The target is a transport-associated OB type 2 domain-containing protein from a marine sediment metagenome.

Target sequence: MNFLDAVVTDRMTLKGGMFELNITDRIKKIIKDNNLIGKEIVSGIRPEDLEDSNFVQNIPANSTITANVEVTEPMGSEIYVYVDIEGILVTARVNPRSKFRSGEKVILYVDINKIHLFDKKTEEAYI

Starting nanobody, numbered sequentially like the target: QVQLQESGGGLVQPGGSLRLSCAASGTISSNNEMGWYRQAPGKERELVASIINNNRKVYAESVEGRFTISRDNVKNTLYLQMNSLKPEDTAMYYCRDKFSDSWGQGTQVTVSS

Backbone model:
Amino acid sequence: MNFLDAVVTDRMTLKGGMFELNITDRIKKIIKDNNLIGKEIVSGIRPEDLEDSNFVQNIPANSTITANVEVTEPMGSEIYVYVDIEGILVTARVNPRSKFRSGEKVILYVDINKIHLFDKKTEEAYI
Amino acid sequence: QVQLQESGGGLVQPGGSLRLSCAASGTISSNNEMGWYRQAPGKERELVASIINNNRKVYAESVEGRFTISRDNVKNTLYLQMNSLKPEDTAMYYCRDKFSDSWGQGTQVTVSS
């Protein structure tokens, strides 16, 4: 699982340095129940929940992150891509037809329905 | 580096239309995401619309069906056609190039009832 620091905004989004991701209704309830607006949290995103935006037909608002491609590793029926996101090394499992190349800036799609939320200090999942 | 300059804002009555333009300088990748954001007084900046990889258009729910984003690659210009404007659309509107995290200076849109 990839871990990215973010702040919960007044608008119920997860905001990092350069990215902003919408939150699902389930996570909004957790945020309200735990009074997390304005707090720093850790977002967890699995490699399989990241995709090359060229292979996603319907991209919701606030569901993308800019990344710098470091390494691509073909693994048979899938490609693992190691990207830099604001200084953090992130792994994505993308479509095997993806044309990502080392040194390139790309737009990653995030499945915002599958984001995990963790307390920054305790590292415990809010679920 | 990309420089961005917005134009086309102004004062308009509810139900009216405006067309915003964002002239871009420098090289812009076809794999980029470019977008329009807005900030009302006392609120955080929010996404209005974006275009990804020159072909995928994304809209905030509050503007879907009323606003249309488009890009002219020959003129290197991003457009936002705003129809059926509401007082709630009053804000400073900014153009953004996501790869460079560049922003324009903004153009004011005021919808007065």
């Amino acid at each position: 699982m990839n871990f990215l620091d973010a702040v919960v905004t007044d608008r119920m989004t997860l905001k990092g340095g350069m990215f902003e991701l919408n939150i699902t209704d389930r996570i909004k309830k957790i945020i309200k129940d735990n009074n997390l607006i304005g707090k720093e949290i850790v977002s967890g995103i699995r490699p399989e929940d990241l995709e090359d935006s060229n292979f996603v037909q319907n991209i919701p608002a606030n569901s993308t992150i800019t990344a710098n491609v470091e390494v691509t590793e073909p693994m048979g029926s899938e490609i693992y891509v190691y990207v830099d996101i604001e200084g953090i090394l992130v792994t994505a499992r993308v479509n095997p037809r993806s044309k990502f190349r080392s040194g390139e800036k790309v737009i990653l799609y995030v499945d915002i329905n599958k984001i995990h939320l963790f307390d920054k200090k305790t590292e415990e999942a809010y679920i | 580096q990309v420089q961005l300059q917005e134009s086309g804002g102004g004062l308009v009555q509810p139900g009216g239309s405006l067309r915003l333009s964002c002239a871009a300088s420098g090289t812009i990748s076809s794999n980029n995401e470019m977008g329009w954001y807005r900030q009302a007084p006392g609120k955080e900046r929010e996404l209005v619309a974006s275009i990804i990889n020159n072909n995928r258009k994304v809209y905030a729910e509050s503007v879907e069906g009323r606003f249309t984003i488009s890009r002219d690659n020959v003129k290197n210009t991003l457009y936002l056609q705003m129809n059926s404007l509401k007082p709630e659309d009053t804000a400073m509107y900014y153009c953004r190039d996501k790869f460079s995290d560049s922003w324009g200076q903004g153009t004011q849109v005021t919808v007065s009832s």

However plausible they look, all structures and binding effects here are computed, not measured.

Does the N53D variant bind the target less well than the incumbent, our starting nanobody?

Prediction: Yes, far less well. The binder's N53, in CDR2, hydrogen-bonds to the target's loop residues S53 and N54. With aspartate, the nanobody cannot be placed reliably. The shape is similar, but aspartate adds a negative charge and cannot donate a hydrogen bond, and either change may matter.

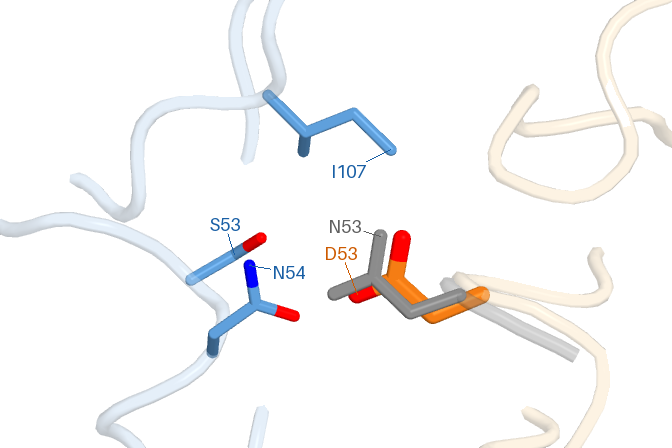
N53D beside target S53, N54 and I107, with the old side chain gray, the new one orange and target residues blue. The close-ups each come from a single predicted structure, whose polar contacts are dashed; the text follows the consensus of the predictions, so the two can differ.

Would dropping D101S from the panel mean missing a better binder?

Prediction: No, drop it; binding declines. In CDR3, the binder's D101 rests against M18 in a target loop, and serine does too. The shorter side chain may cover the methionine less fully, although the contacts themselves do not explain the decline.

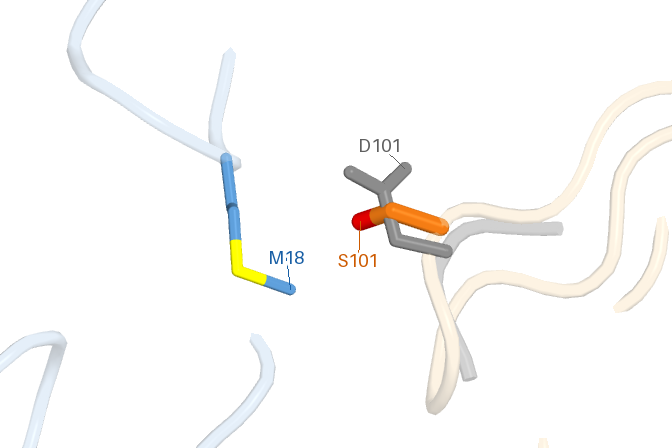
D101S with target M18.

Does E33Y tend to improve or spoil binding?

Prediction: It tends to spoil it badly. The binder's E33, in CDR1, hydrogen-bonds to T64 and lies against I107, both in target strands. The tyrosine variant has no dependable bound structure. A rigid ring probably cannot reproduce the fit of a flexible chain ending in a carboxylate.

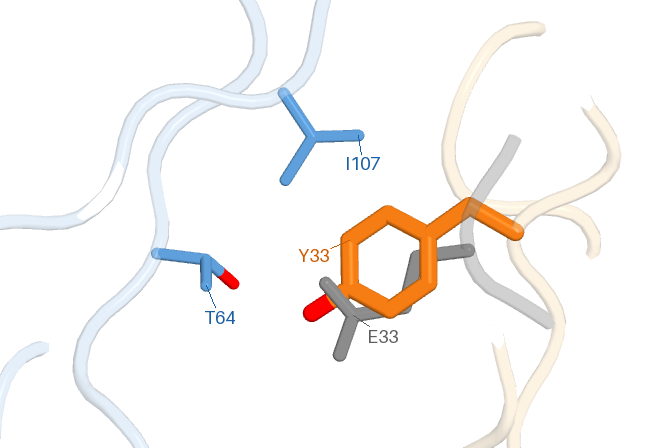
E33Y laid onto the earlier design's pose, with target T64 and I107.

Is the Y59I variant a weaker binder than the incumbent?

Prediction: Yes, it is weaker. The binder's Y59, in CDR2, only grazes the target's A61, and isoleucine does likewise. Nothing in these contacts accounts for the loss.

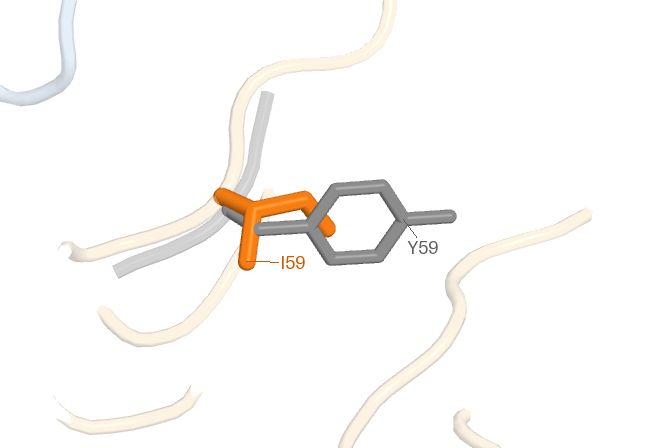
Y59I, with no target residue close enough to be drawn.

Suppose we leave out F99I. Do we miss a better binder?

Prediction: Yes, keep it; it binds better. The binder's F99, in CDR3, lies across the target's strand residues T66, K105, V106 and I107, with a backbone hydrogen bond to K105. Isoleucine stays against K105, V106 and I107, while the T66 contact and that bond drop out of this model.

Elsewhere, the binder's N31 gains a hydrogen bond to target N54, and its N53 and R56 settle against target N54 and V56 respectively, although its R96 loses a bond to the backbone of target M18. A more compact hydrophobe may let CDR1 and CDR2 seat more closely. F99I is carried forward in the new incumbent.

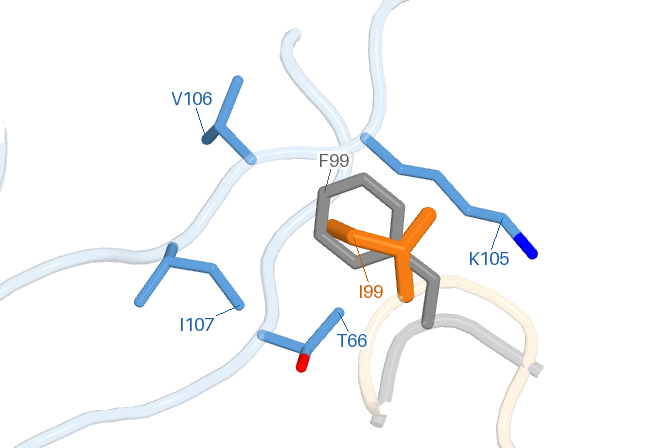
F99I with target T66, K105, V106 and I107.

Which way does N53Q move binding?

Prediction: Sharply down. The incumbent's N53 hydrogen-bonds to target S53 and N54 and also nestles against the latter. Glutamine offers the same amide one carbon farther out, yet no convincing complex emerges. Together with the aspartate result, this suggests that both the chemistry and the reach of asparagine matter.

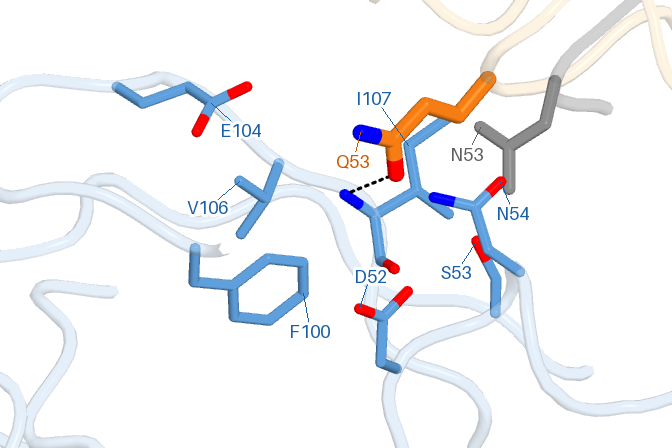
N53Q among target D52, S53, N54, F100, E104, V106 and I107.

Does the R56K variant bind less well than the incumbent?

Prediction: No, it binds better. The binder's R56, in CDR2, hydrogen-bonds to the backbone of target N54 and V56 and lies along N54, V56 and I59. Lysine keeps the packing and the bond to N54, giving up the bond to V56. Its slimmer tip may fit this loop more easily, though the contacts show no obvious gain. R56K joins F99I in the incumbent.

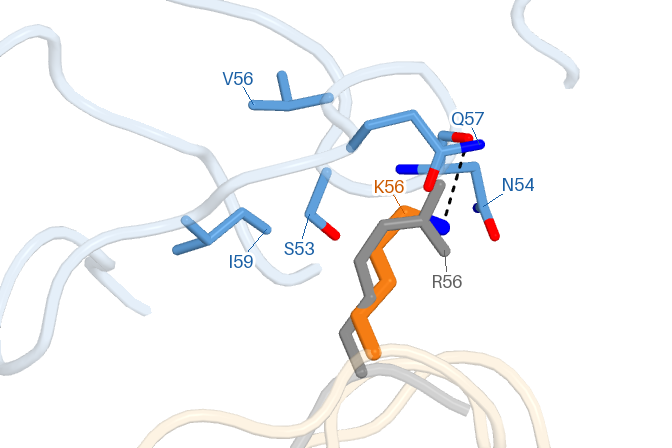
R56K with target S53, N54, V56, Q57 and I59.

If we set V58A aside, are we passing over a better binder?

Prediction: Yes, keep it; binding improves. The binder's V58, in CDR2, meets the target's I59 and A61. Alanine meets P60 and A61 instead, while the binder's N53 stops packing against target N54. A lone methyl group plausibly lets this stretch of target loop come closer. The incumbent now carries R56K/V58A/F99I.

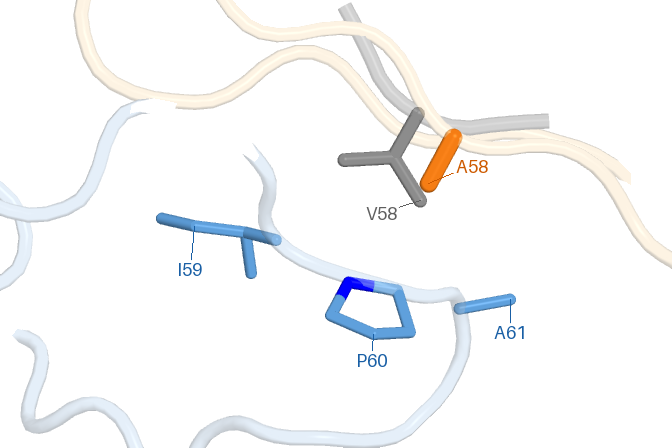
V58A with target I59, P60 and A61.

Does N32L help or harm binding?

Prediction: It harms it. At this CDR1 position, asparagine and leucine alike only brush the target's I107, but the surroundings change. The binder's N31 gains hydrogen bonds to target E104 and the K105 backbone, and its I52 reaches target I107. Meanwhile, binder N53 loses its bond to target S53, binder K56 leaves target V56, and binder K98 leaves target I107. Leucine finds little to cover, and the rearrangement apparently costs more than it returns.

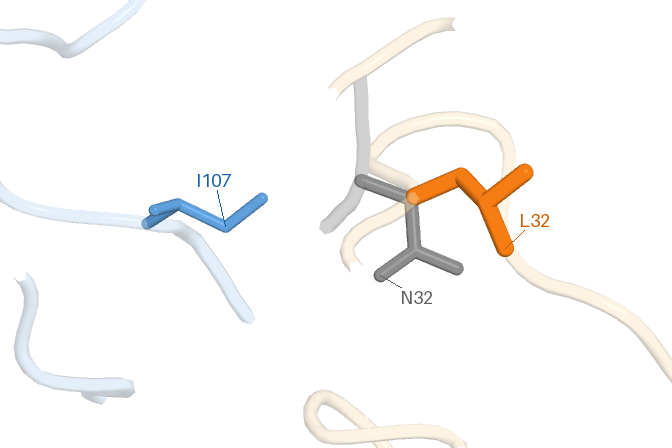
N32L with target I107.

Does the D101N variant fall short of the incumbent?

Prediction: No, it binds about as well. Asparagine rests on the target's M18 just as aspartate does. Since serine fares worse, side-chain size and shape seem to count for more here than charge. The incumbent keeps D101.

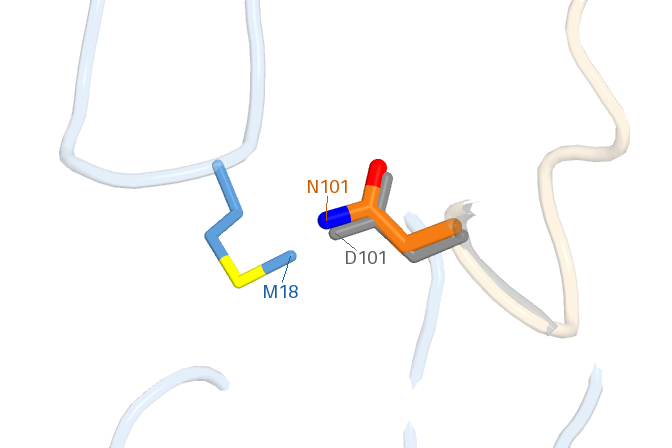
D101N with target M18.

Would we lose a better binder by discarding K98D?

Prediction: No, drop it; binding declines steeply. The binder's K98, in CDR3, hydrogen-bonds to both the backbone and the side chain of target T64 and lies against T66 and I107. Aspartate loses the bonds and scarcely reaches T66 or I107. It is probably too short, and it cannot donate hydrogen bonds as lysine does. It also brings a negative charge to the threonine already engaged by the binder's E33.

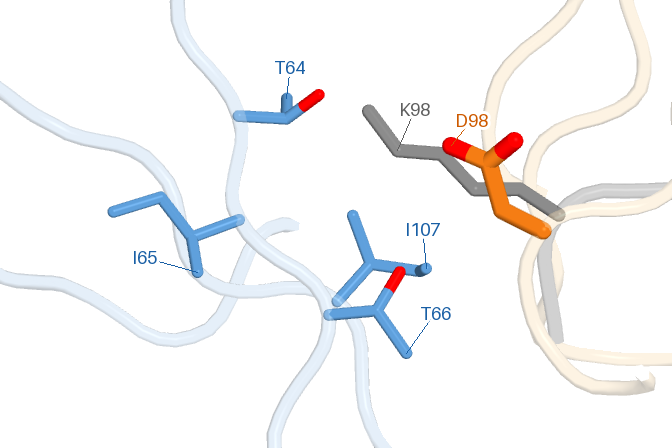
K98D with target T64, I65, T66 and I107.

Is I52N likely to improve or spoil binding?

Prediction: To spoil it severely. The binder's I52, in CDR2, makes a hydrophobic contact with the target's I59. Asparagine only skims target S53 and I59, and the nanobody shifts position. Binder N53 loses its bonds to target S53 and N54, and binder K56 comes away from target V56. The isoleucine seems to hold its neighbors in register.

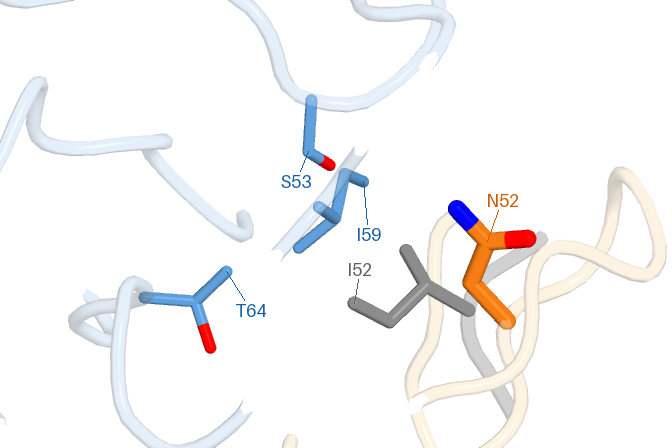
I52N with target S53, I59 and T64.

Does the N53R variant bind less well than the incumbent?

Prediction: Yes, less well. Arginine retains the hydrogen bond to target N54 but not the one to S53. Nearby, the binder's K56 gains a bond to the backbone of target V56 but stops packing against V56 and I59. The penalty is milder than with aspartate or glutamine, so length alone is not the explanation. Perhaps a long, flexible donor can partly stand in for asparagine.

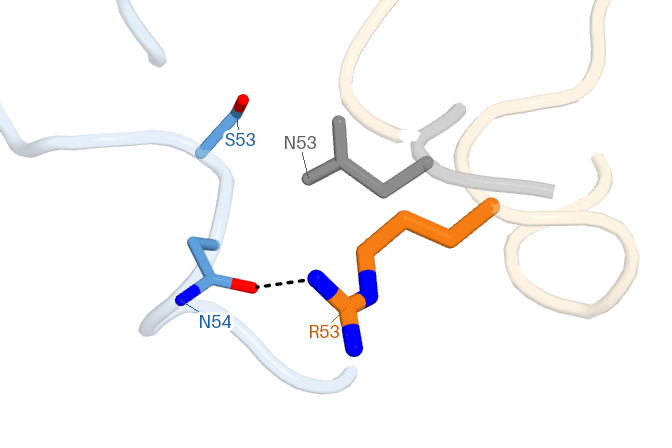
N53R with target S53 and N54.

Would omitting K57V cost us a better binder?

Prediction: No, it binds about the same. The binder's K57, in CDR2, has only a glancing contact with the target's I59, as does valine. Neither charge nor length seems important here, and the incumbent stands.

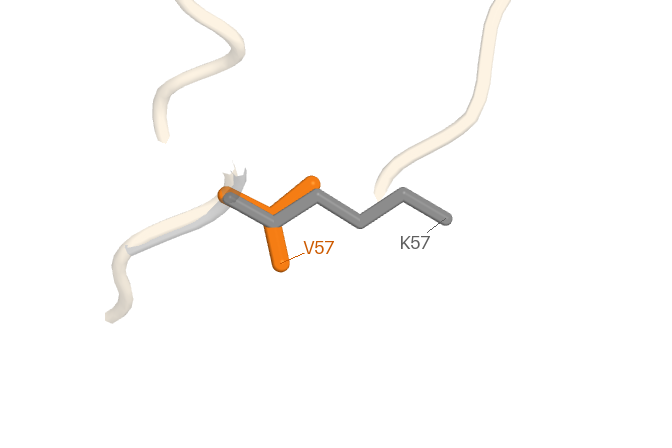
K57V, with no target residue near enough to be drawn.

What does A58Y do to binding?

Prediction: It weakens it greatly. The binder's A58 fits against target P60 and A61, whereas tyrosine keeps only A61. The framework residue L47 of the binder also loses its hold on target A61 and N62, although binder N31 gains a hydrogen bond to the backbone of target I107. The ring probably props the surfaces apart. Alanine, valine and tyrosine thus fare worse in order of increasing size.

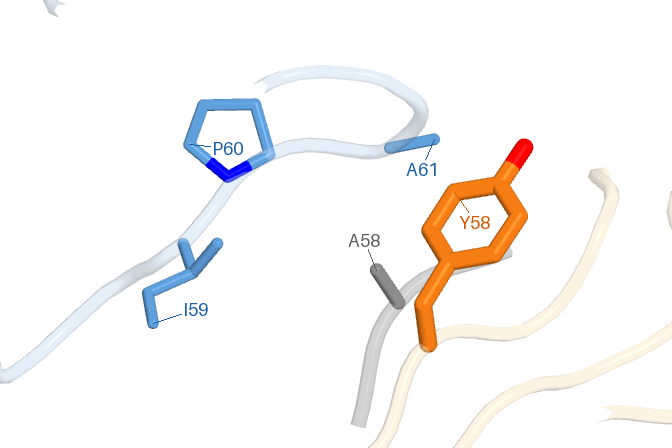
A58Y with target I59, P60 and A61.

Is the N32D variant a poorer binder than the incumbent?

Prediction: No, it binds about as well. Like asparagine, aspartate hardly reaches the target's I107. Binder N31 gains packing against target N54, and binder K56 hydrogen-bonds to the backbone of target S53 and N54. In exchange, the binder's I52, N53 and K56 lose their respective contacts with target I59, S53 and V56. These changes appear to cancel, so a small polar residue may suffice here. The incumbent keeps N32.

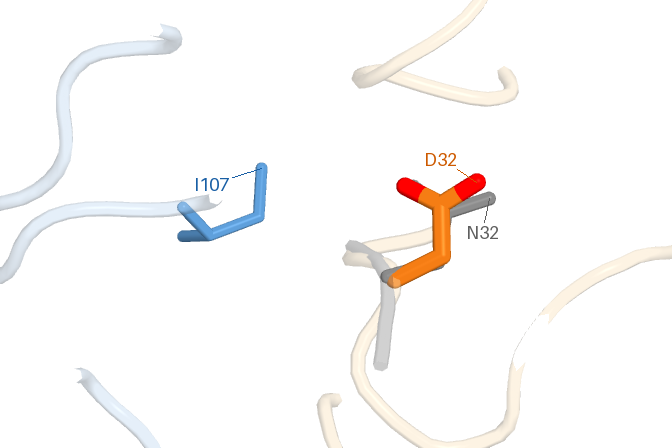
N32D with target I107.

If Y59V comes off the panel, does a better binder go with it?

Prediction: No, binding is about the same, and the incumbent stays. Valine, like tyrosine, is at the very edge of contact with the target's A61. Why it is tolerated when the similar isoleucine is not remains unexplained by the contacts.

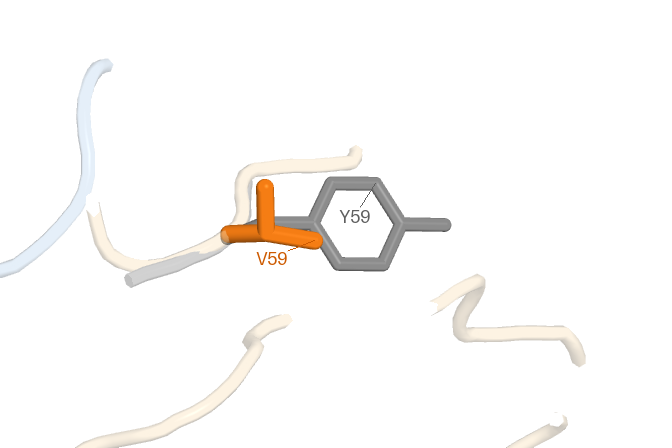
Y59V, with no target residue close enough to be shown.

Does I52R tend to strengthen or weaken binding?

Prediction: It tends to weaken it drastically. Arginine replaces the binder's hydrophobic partner for target I59 with a long, charged chain, and no trustworthy placement results. Since asparagine also fares badly, this spot probably needs a compact nonpolar side chain.

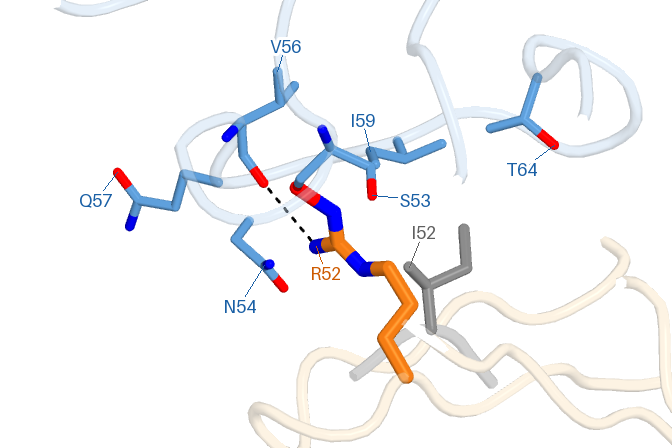
I52R among target S53, N54, V56, Q57, I59 and T64.

Does the E33F variant bind less well than the incumbent?

Prediction: Yes, much less well. Phenylalanine cannot supply glutamate's hydrogen bond to target T64, and the complex cannot be modelled with confidence, so any contact with target I107 is uncertain. Tyrosine fares similarly despite its hydroxyl, suggesting that ring bulk, loss of the carboxylate, or both are responsible.

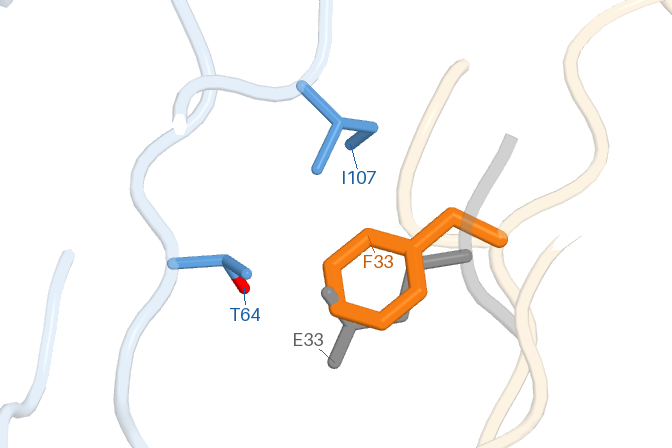
E33F laid onto the earlier design's pose, with target T64 and I107.

The best design overall is R56K/V58A/F99I. It is predicted to bind far better than the starting nanobody, and its interface is modelled with confidence.

Final sequence: QVQLQESGGGLVQPGGSLRLSCAASGTISSNNEMGWYRQAPGKERELVASIINNNKKAYAESVEGRFTISRDNVKNTLYLQMNSLKPEDTAMYYCRDKISDSWGQGTQVTVSS

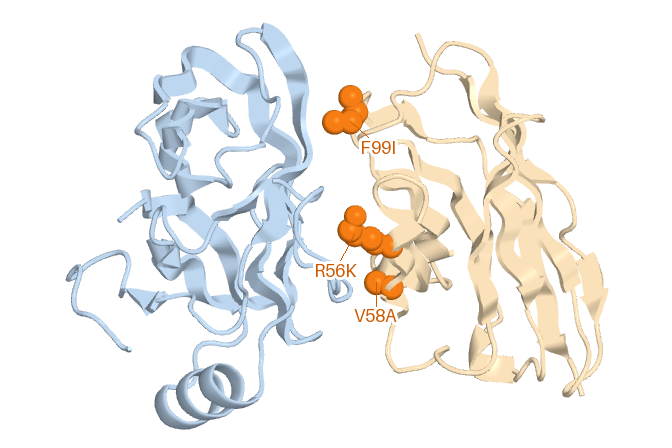
The whole final complex, with the target pale blue, the binder pale orange and side chains that differ from the start as orange spheres.

So what does this target want from a binder? Against its strands, the predictions favor the binder's E33 and K98, which hydrogen-bond to T64 and lie against I107. Beside them, they prefer isoleucine to phenylalanine at binder position 99, covering target K105, V106 and I107. Its backbone bond to K105 is present in the final model.

Along the target loop from S53 to N62, they favor asparagine at binder position 53 for hydrogen bonding, nonpolar isoleucine at 52 against target I59, lysine over arginine at 56, and little more than a methyl group at 58 against target P60 and A61. Aspartate or asparagine at binder position 101 suits target M18. In the final model, the binder's N31 also bonds to target N54, its L47 rests on target A61 and N62, and its E44 forms a salt bridge with target R11, but these positions are untested.

The predictions weigh most heavily against aromatic rings at binder positions 33 and 58, polar or charged residues at 52, aspartate at 98, and aspartate or glutamine at 53. They also disfavor arginine at 53, leucine at 32, isoleucine at 59 and serine at 101. Overall, they favor preserving the polar anchors and the hydrophobic contact of the binder's I52 while trimming bulk at its positions 56, 58 and 99.